User: The target is a DUF3592 domain-containing protein from Enterobacteriaceae.

Target sequence: MALISWIMLKLSWLIPLAGLSFAGYVAFLTHKSNKRDANIKENGVDVEATIMEVVPDKYQRVNNKIVSVVTVKYICSGQTITSKRGIRVYVTDKDKIQMGELLRIRVNPDRPADFYYLDHENC

Starting nanobody, numbered sequentially: EVQLVESGGGLVQPGGSLRLSCAASGYTEGIDIMGWYRQAPGKGREFVAAINDDGTTNYADSVKGRFTISRDNSKNTVYLQMNSLRAEDTAVYYCAALVFSGNGTKYWGQGTQVTVSS

The two are predicted to dock like this:
């Protein structure tokens, strides 16, 4: 009786502990993403990248903006890098976000696949 | 270093079809993307369609479902099959090739006129 009650009491904590672990994991991912963008802003190298593919997000129609995932190709430190990141643009700027067009990006020299768009909103 | 030669333009009735061709010559190993743009009188140059070196395609919304871009890698030639042509498709069509190995240099053909009129 005492051992079973003790075990059941310990098991009743599993739900709150799982919730806290998930919240901690989400907070860690958010912090990592914010630190990435801040580091690129201070230490980044500006390059021109070629759009290799545009994949629109069909659910984004608010405020005359569209969201797409853009795959870009660029050279950083003599290496050819292909990387992708979300971009949010006004519908009126859609023509600037097409395969074969150029984008100005800033690249992290320590992790050249990490970049952000200079002239457009990053997602 | 890249020369582009377009062909296949002409006069066609609404609902008709045309097939444009663009042959690339010179330094063709550096071409990553080939595509088509068009310019109607009094308007800016407009993206139509493009195809990259792995065969992925992108189309302008105005032509999606009617136009098909394709590529013959053995001949460095890109094609634009234009079906269900409309009066608003009337324009000079330009072939473009993008060479990545520099600052993303884009080369242009001379243009071919497409006129859709009854």
């Amino acid at each position: 009786m005492a051992l079973i009650s003790w075990i059941m009491l310990k098991l009743s904590w599993l739900i709150p502990l799982a919730g806290l672990s998930f919240a901690g994991y989400v907070a860690f991912l958010t912090h990592k993403s914010n630190k990435r963008d801040a580091n690129i802003k201070e230490n980044g190298v500006d390059v021109e990248a070629t759009i290799m593919e545009v994949v629109p997000d069909k659910y984004q129609r608010v405020n005359n903006k569209i969201v797409s995932v853009v795959t870009v190709k660029y050279i950083c430190s003599g290496q050819t890098i292909t990387s992708k990141r979300g971009i949010r643009v006004y519908v009126t700027d859609k023509d600037k976000i097409q395969m074969g067009e150029l984008l100005r990006i800033r690249v992290n020299p320590d992790r050249p696949a990490d970049f952000y768009y200079l002239d457009h909103e990053n997602c | 270093e890249v020369q582009l030669v377009e062909s296949g333009g002409g006069l066609v009735q609404p609902g008709g079809s045309l097939r444009l061709s663009c042959a690339a010559s010179g330094y063709t190993e550096g071409i990553d993307i080939m595509g088509w743009y068009r310019q109607a009188p009094g308007k800016g140059r407009e993206f139509v369609a493009a195809i990259n070196d792995d065969g992925t395609t992108n189309y302008a919304d105005s032509v999606k479902g009617r136009f098909t871009i394709s590529r013959d890698n053995s001949k460095n030639t890109v094609y634009l099959q234009m079906n269900s042509l409309r009066a608003e498709d009337t324009a000079v069509y330009y072939c473009a090739a993008l060479v990545f190995s520099g600052n993303g240099t884009k080369y242009w053909g001379q243009g071919t006129q497409v006129t859709v009129s009854s």

Model: All structures and changes in binding discussed here are computer predictions, not laboratory measurements.

User: The first step makes N52Y, T57I and F100I in the binder. Asn52 hydrogen-bonds to the backbone of target Met52 and contacts Met99, which binder Thr57 grazes. Binder Phe100 rests against target Lys73, Tyr74, Ile75 and Thr80. What happens?

Model: The variant ranks far lower, with no reliable placement on the target. Tyrosine may be too large to preserve Asn52's hydrogen bond, but the mutations cannot be judged separately.

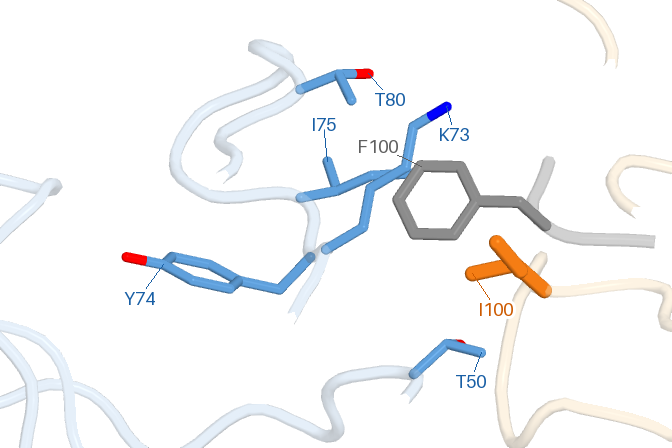
F100I near target Lys73, Tyr74, Ile75 and Thr80, with the old side chain gray, the new one orange and target residues blue. Here and below, any dashes link polar atoms that lie close in one sampled model; the discussion ignores those that don't recur across predictions.

User: What about I33L, D53M and F100L? Binder Ile33 sits against target Met52, Met99 and Gly100, Asp53 has no stable contact, and Phe100 covers the patch around target Ile75.

Model: This also ranks far lower, and its binding mode is unresolved. Leucine branches differently from isoleucine and might fit position 33 poorly, though any of these mutations could be responsible.

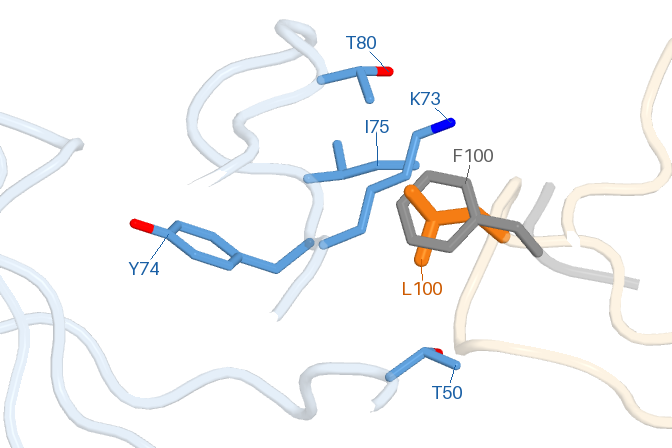
F100L beside target Lys73, Tyr74, Ile75 and Thr80.

User: And N58G alone? Asn58, in the binder's CDR2, lies against target Met99.

Model: It ranks higher and becomes the working design. Gly58 only brushes target Met99, while binder Ile33 loses Met99 and binder Leu98 loses target Gly100. These losses don't explain the gain; perhaps asparagine was an awkward fit.

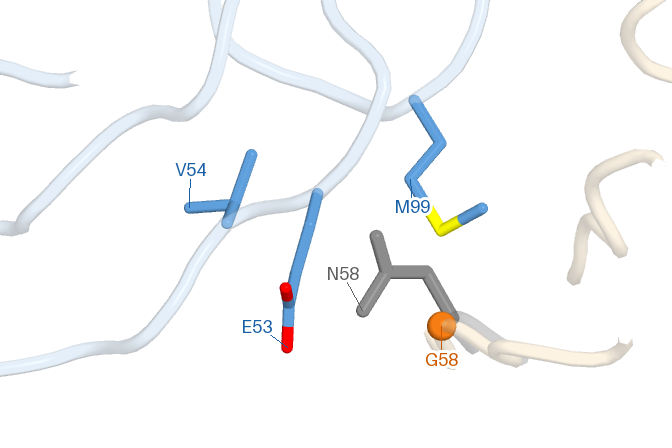
N58G with target Glu53, Val54 and Met99.

User: Next come N52L, S101N and N103Y. Binder Asn52 bonds to target Met52's backbone. In CDR3, Ser101 skims target Ile75, and Asn103 skims target Glu48 and Leu102.

Model: The ranking falls far lower, and no dependable complex emerges. Leucine's side chain cannot hydrogen-bond, which fits a need for Asn52, although the CDR3 mutations may also contribute.

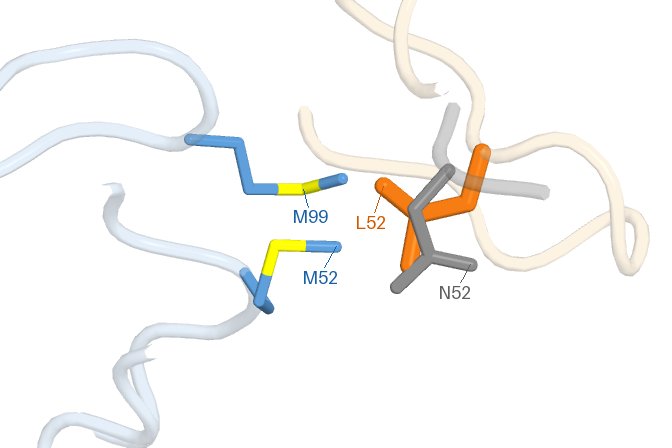
N52L beside target Met52 and Met99.

User: How do S101I, G104F and K106T fare? Binder Ser101 and Gly104 lightly touch target Ile75 and Leu102, respectively, and Lys106 forms a salt bridge with target Glu101.

Model: Together they rank far lower. Binder Phe104 reaches target Thr50 and Tyr74, but Ile101 and Thr106 make no lasting contact, and binder Phe100 loses target Lys73 and Tyr74. The new ring may crowd its neighbor, and the lost salt bridge could add to the cost.

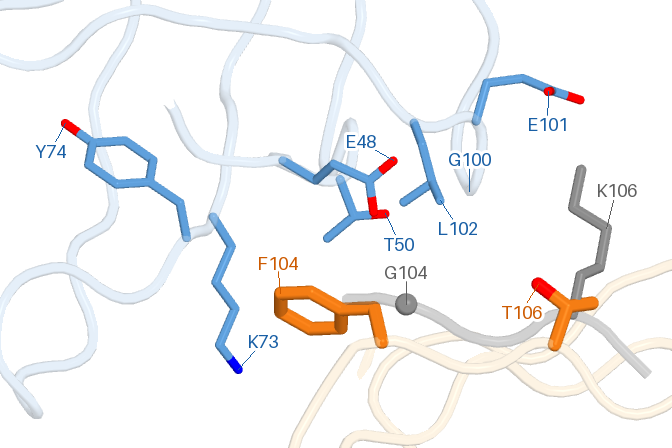
G104F and K106T near target Thr50, Tyr74, Glu101 and Leu102.

User: Consider A50S, F100T and K106Y. Binder Ala50 meets target Met99, Phe100 lies on the Ile75 patch, and Lys106 pairs with target Glu101.

Model: The result ranks far lower, without a trustworthy pose. Two nonpolar contacts become more polar and a charge pair is removed, so the damage may be cumulative.

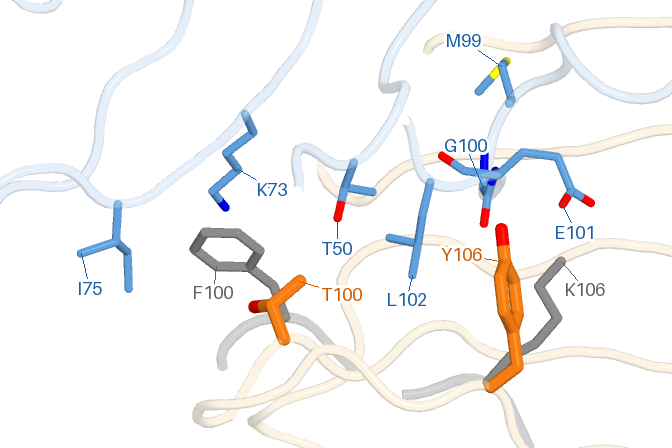
F100T and K106Y, overlaid on the earlier design's pose, near target Lys73, Ile75 and Glu101.

User: What does D53S do? Binder Asp53 has no consistent partner on the target.

Model: The ranking is essentially unchanged, so Asp53 stays. Serine finds no partner either, suggesting that a small polar replacement is tolerated in this design.

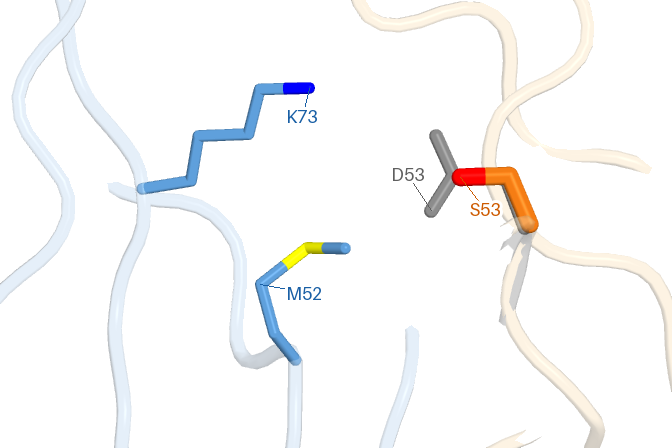
D53S near target Met52 and Lys73.

User: And F100H? The binder's phenylalanine contacts target Lys73, Tyr74, Ile75 and Thr80.

Model: It ranks about level and is not carried forward. His100 keeps no persistent contact, so phenylalanine's packing apparently contributes less than its extent suggests.

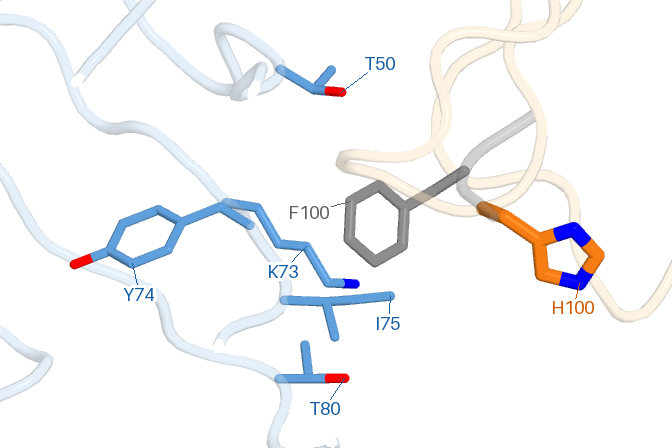
F100H beside target Lys73, Tyr74, Ile75 and Thr80.

User: Now take G58E, F100L and G104I. Binder Gly58 grazes target Met99, Phe100 occupies the Ile75 patch, and Gly104 grazes target Leu102.

Model: This combination ranks higher and is the new working design. Binder Glu58 contacts target Gln98 and Met99 and hydrogen-bonds to Met99's backbone. Leu100 retains target Lys73, Tyr74 and Ile75, while Ile104 spreads across target Glu48, Ala49, Thr50 and Leu102.

Elsewhere, binder Asp53 gains a salt bridge to target Lys73, and binder Ile33 and Thr56 pick up target Met99. Binder Tyr37 and Lys106 lose their bonds to target Glu101. Filling the space beside the target's strands with isoleucine plausibly helps, but this step isolates no mutation. It does show that F100L can be accommodated, despite its earlier showing.

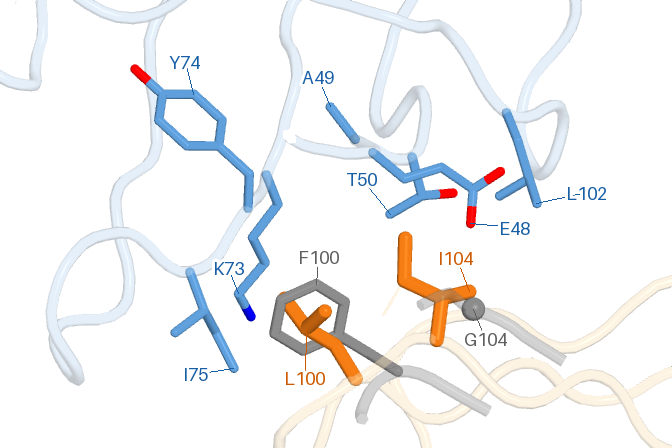
F100L and G104I against target Glu48, Ala49, Thr50, Lys73, Tyr74, Ile75 and Leu102.

User: What about I33R? Ile33, in the binder's CDR1, nestles against target Met52 and Met99.

Model: On its own it ranks far lower, leaving no credible docked arrangement. A long, charged side chain probably cannot settle against these nonpolar methionines.

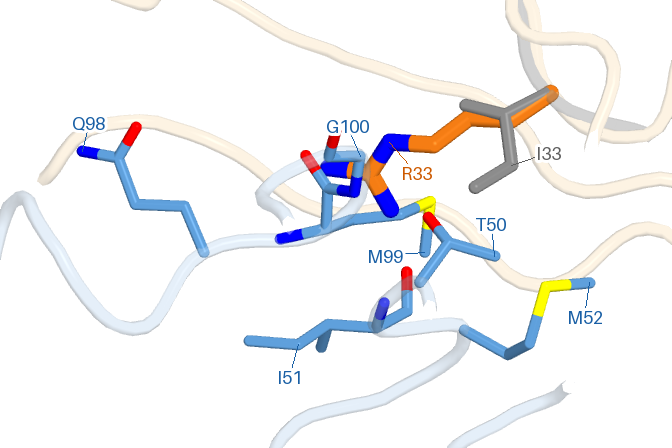
I33R, overlaid on the earlier design's pose, near target Met52, Met99 and Gly100.

User: Then A50M, T57M and L100S? Binder Ala50 sits against target Met99, Thr57 just reaches it, and Leu100 contacts target Lys73, Tyr74 and Ile75.

Model: These rank far lower, and the model cannot place the binder with confidence. Methionine at binder position 50 may crowd target Met99, but the accompanying mutations leave the cause open.

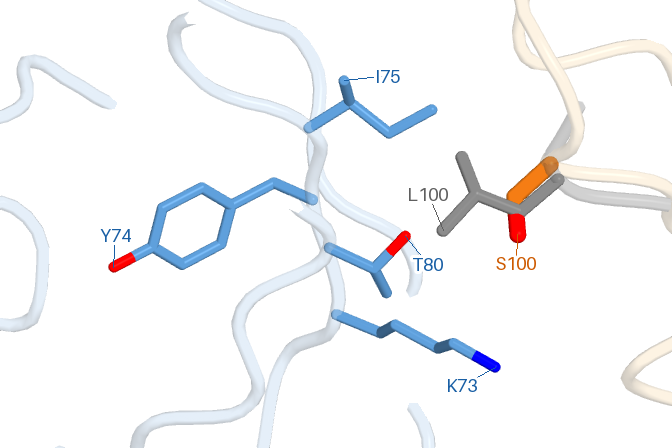
L100S beside target Lys73, Tyr74, Ile75 and Thr80.

User: What happens with E58G? Binder Glu58 touches target Gln98 and Met99 and bonds to the latter's backbone.

Model: It ranks roughly the same, and the working design keeps Glu58. Glycine makes only glancing contact with target Met99. Binder Ile33 and Thr56 lose that methionine and Ile104 loses target Thr50, but binder Tyr37 and Lys106 regain target Glu101, perhaps compensating. Since glutamate is dispensable, the earlier gain probably comes from F100L, G104I or both.

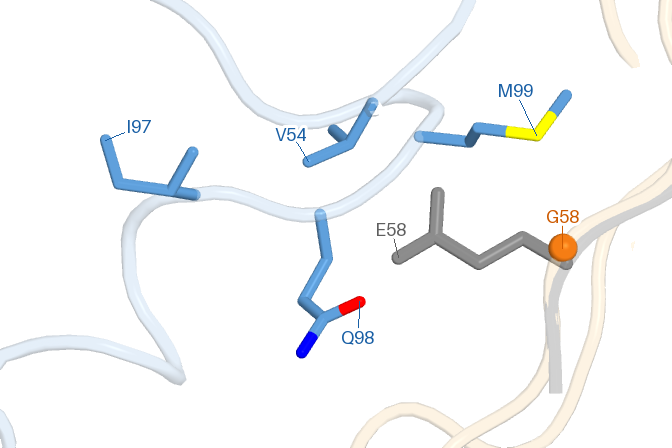
E58G near target Val54, Ile97, Gln98 and Met99.

User: And D53P? Binder Asp53 now has a salt bridge to target Lys73.

Model: Proline ranks far lower and has no stable target contact. Binder Thr56 loses target Glu53 and Met99, and Leu100 loses target Lys73, although binder Tyr37 recovers its hydrogen bond to target Glu101. Serine was tolerated before the salt bridge formed, so proline's rigid backbone may be distorting CDR2 as well as removing the charge.

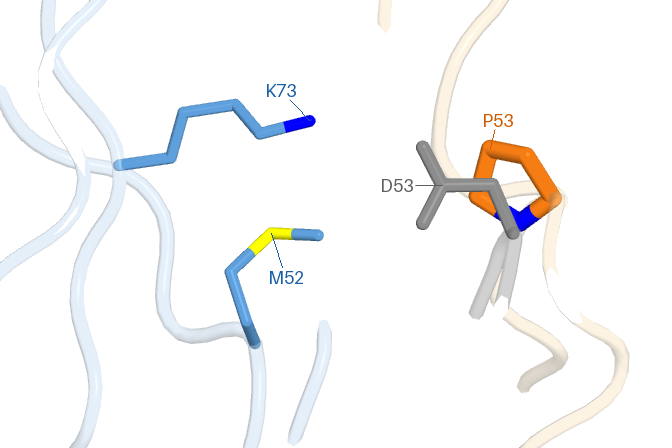
D53P near target Met52 and Lys73.

User: How about D32L, D54G and T105Y? Binder Asp32 forms a salt bridge with target Lys73, while Asp54 and Thr105 have no regular contacts.

Model: The variant ranks lower. Leu32 lies against target Met52 and Lys73, and Gly54 and Tyr105 remain unengaged. Binder Leu100 trades target Lys73 for Thr80, Asn52 loses its packing against target Met52, and Leu98 loses target Thr50. Nonpolar contact may be a poor substitute for the charge pair, though D32L is not tested alone.

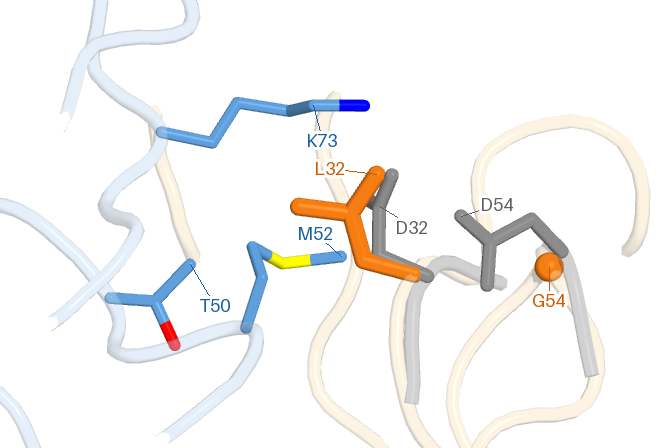
D32L and D54G near target Thr50, Met52 and Lys73.

User: What of I33L, E58F and L100I? Binder Ile33 contacts target Met52 and Met99, Glu58 meets target Gln98 and Met99, and Leu100 rests on the Ile75 patch.

Model: They rank far lower, with no convincing pose, so none is kept. I33L and isoleucine at binder position 100 each appeared in an earlier large drop, hinting that side-chain shape matters. Neither is isolated, however, and Phe58 could also be too bulky.

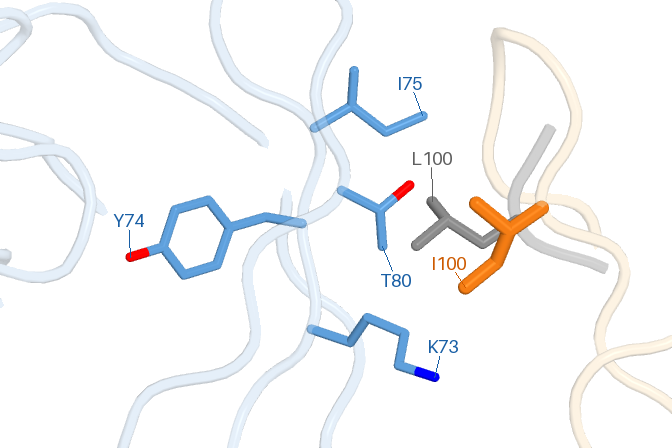
L100I beside target Lys73, Tyr74, Ile75 and Thr80.

User: Which design is best overall?

Model: The working design, which differs from the start by N58E, F100L and G104I. It ranks far higher than the starting nanobody, and its predicted interface is moderately confident.

Its sequence is: EVQLVESGGGLVQPGGSLRLSCAASGYTEGIDIMGWYRQAPGKGREFVAAINDDGTTEYADSVKGRFTISRDNSKNTVYLQMNSLRAEDTAVYYCAALVLSGNITKYWGQGTQVTVSS

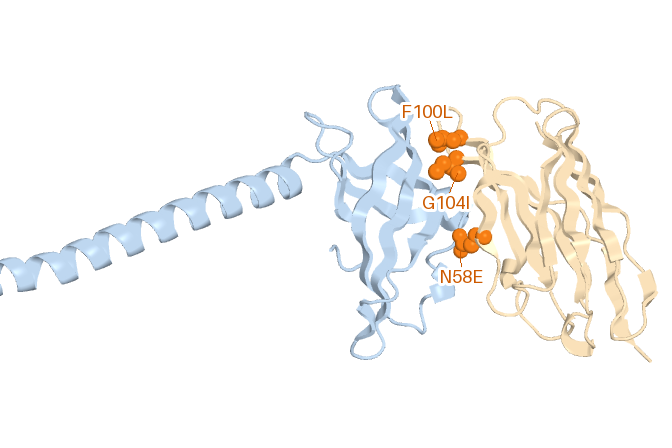
The final complex, with the target pale blue, the binder pale orange and side chains that differ from the start as orange spheres.

User: So what does this target want from a binder?

Model: The predictions favor a close fit around target Met52 and Met99, with nonpolar Ile33, small Ala50 and Thr56 on the binder, and Asn52 bonding to the target's backbone. Binder position 58 accepts glycine or glutamate, and glycine outranks the original asparagine.

In CDR3 they favor aliphatic side chains, with binder Leu98 on target Thr50 and Gly100, Leu100 by target Ile75, and Ile104 across target Glu48 to Thr50 and Leu102. The last two are supported as a pair, and position 100 needs no aromatic ring.

The favored design also sets binder Asp32 and Asp53 against target Lys73, and Lys106 against the backbone of target Gly100. Its framework adds Phe47 on target Gln98 and Asp61 opposite target Lys94, both untested. The bonds to target Glu101 appear expendable.

The predictions argue most clearly against arginine at binder position 33 and proline at 53. Replacing Asp32, Ala50, Asn52 or Lys106, or putting phenylalanine at 104, also looks risky, though that evidence comes only from combined mutations.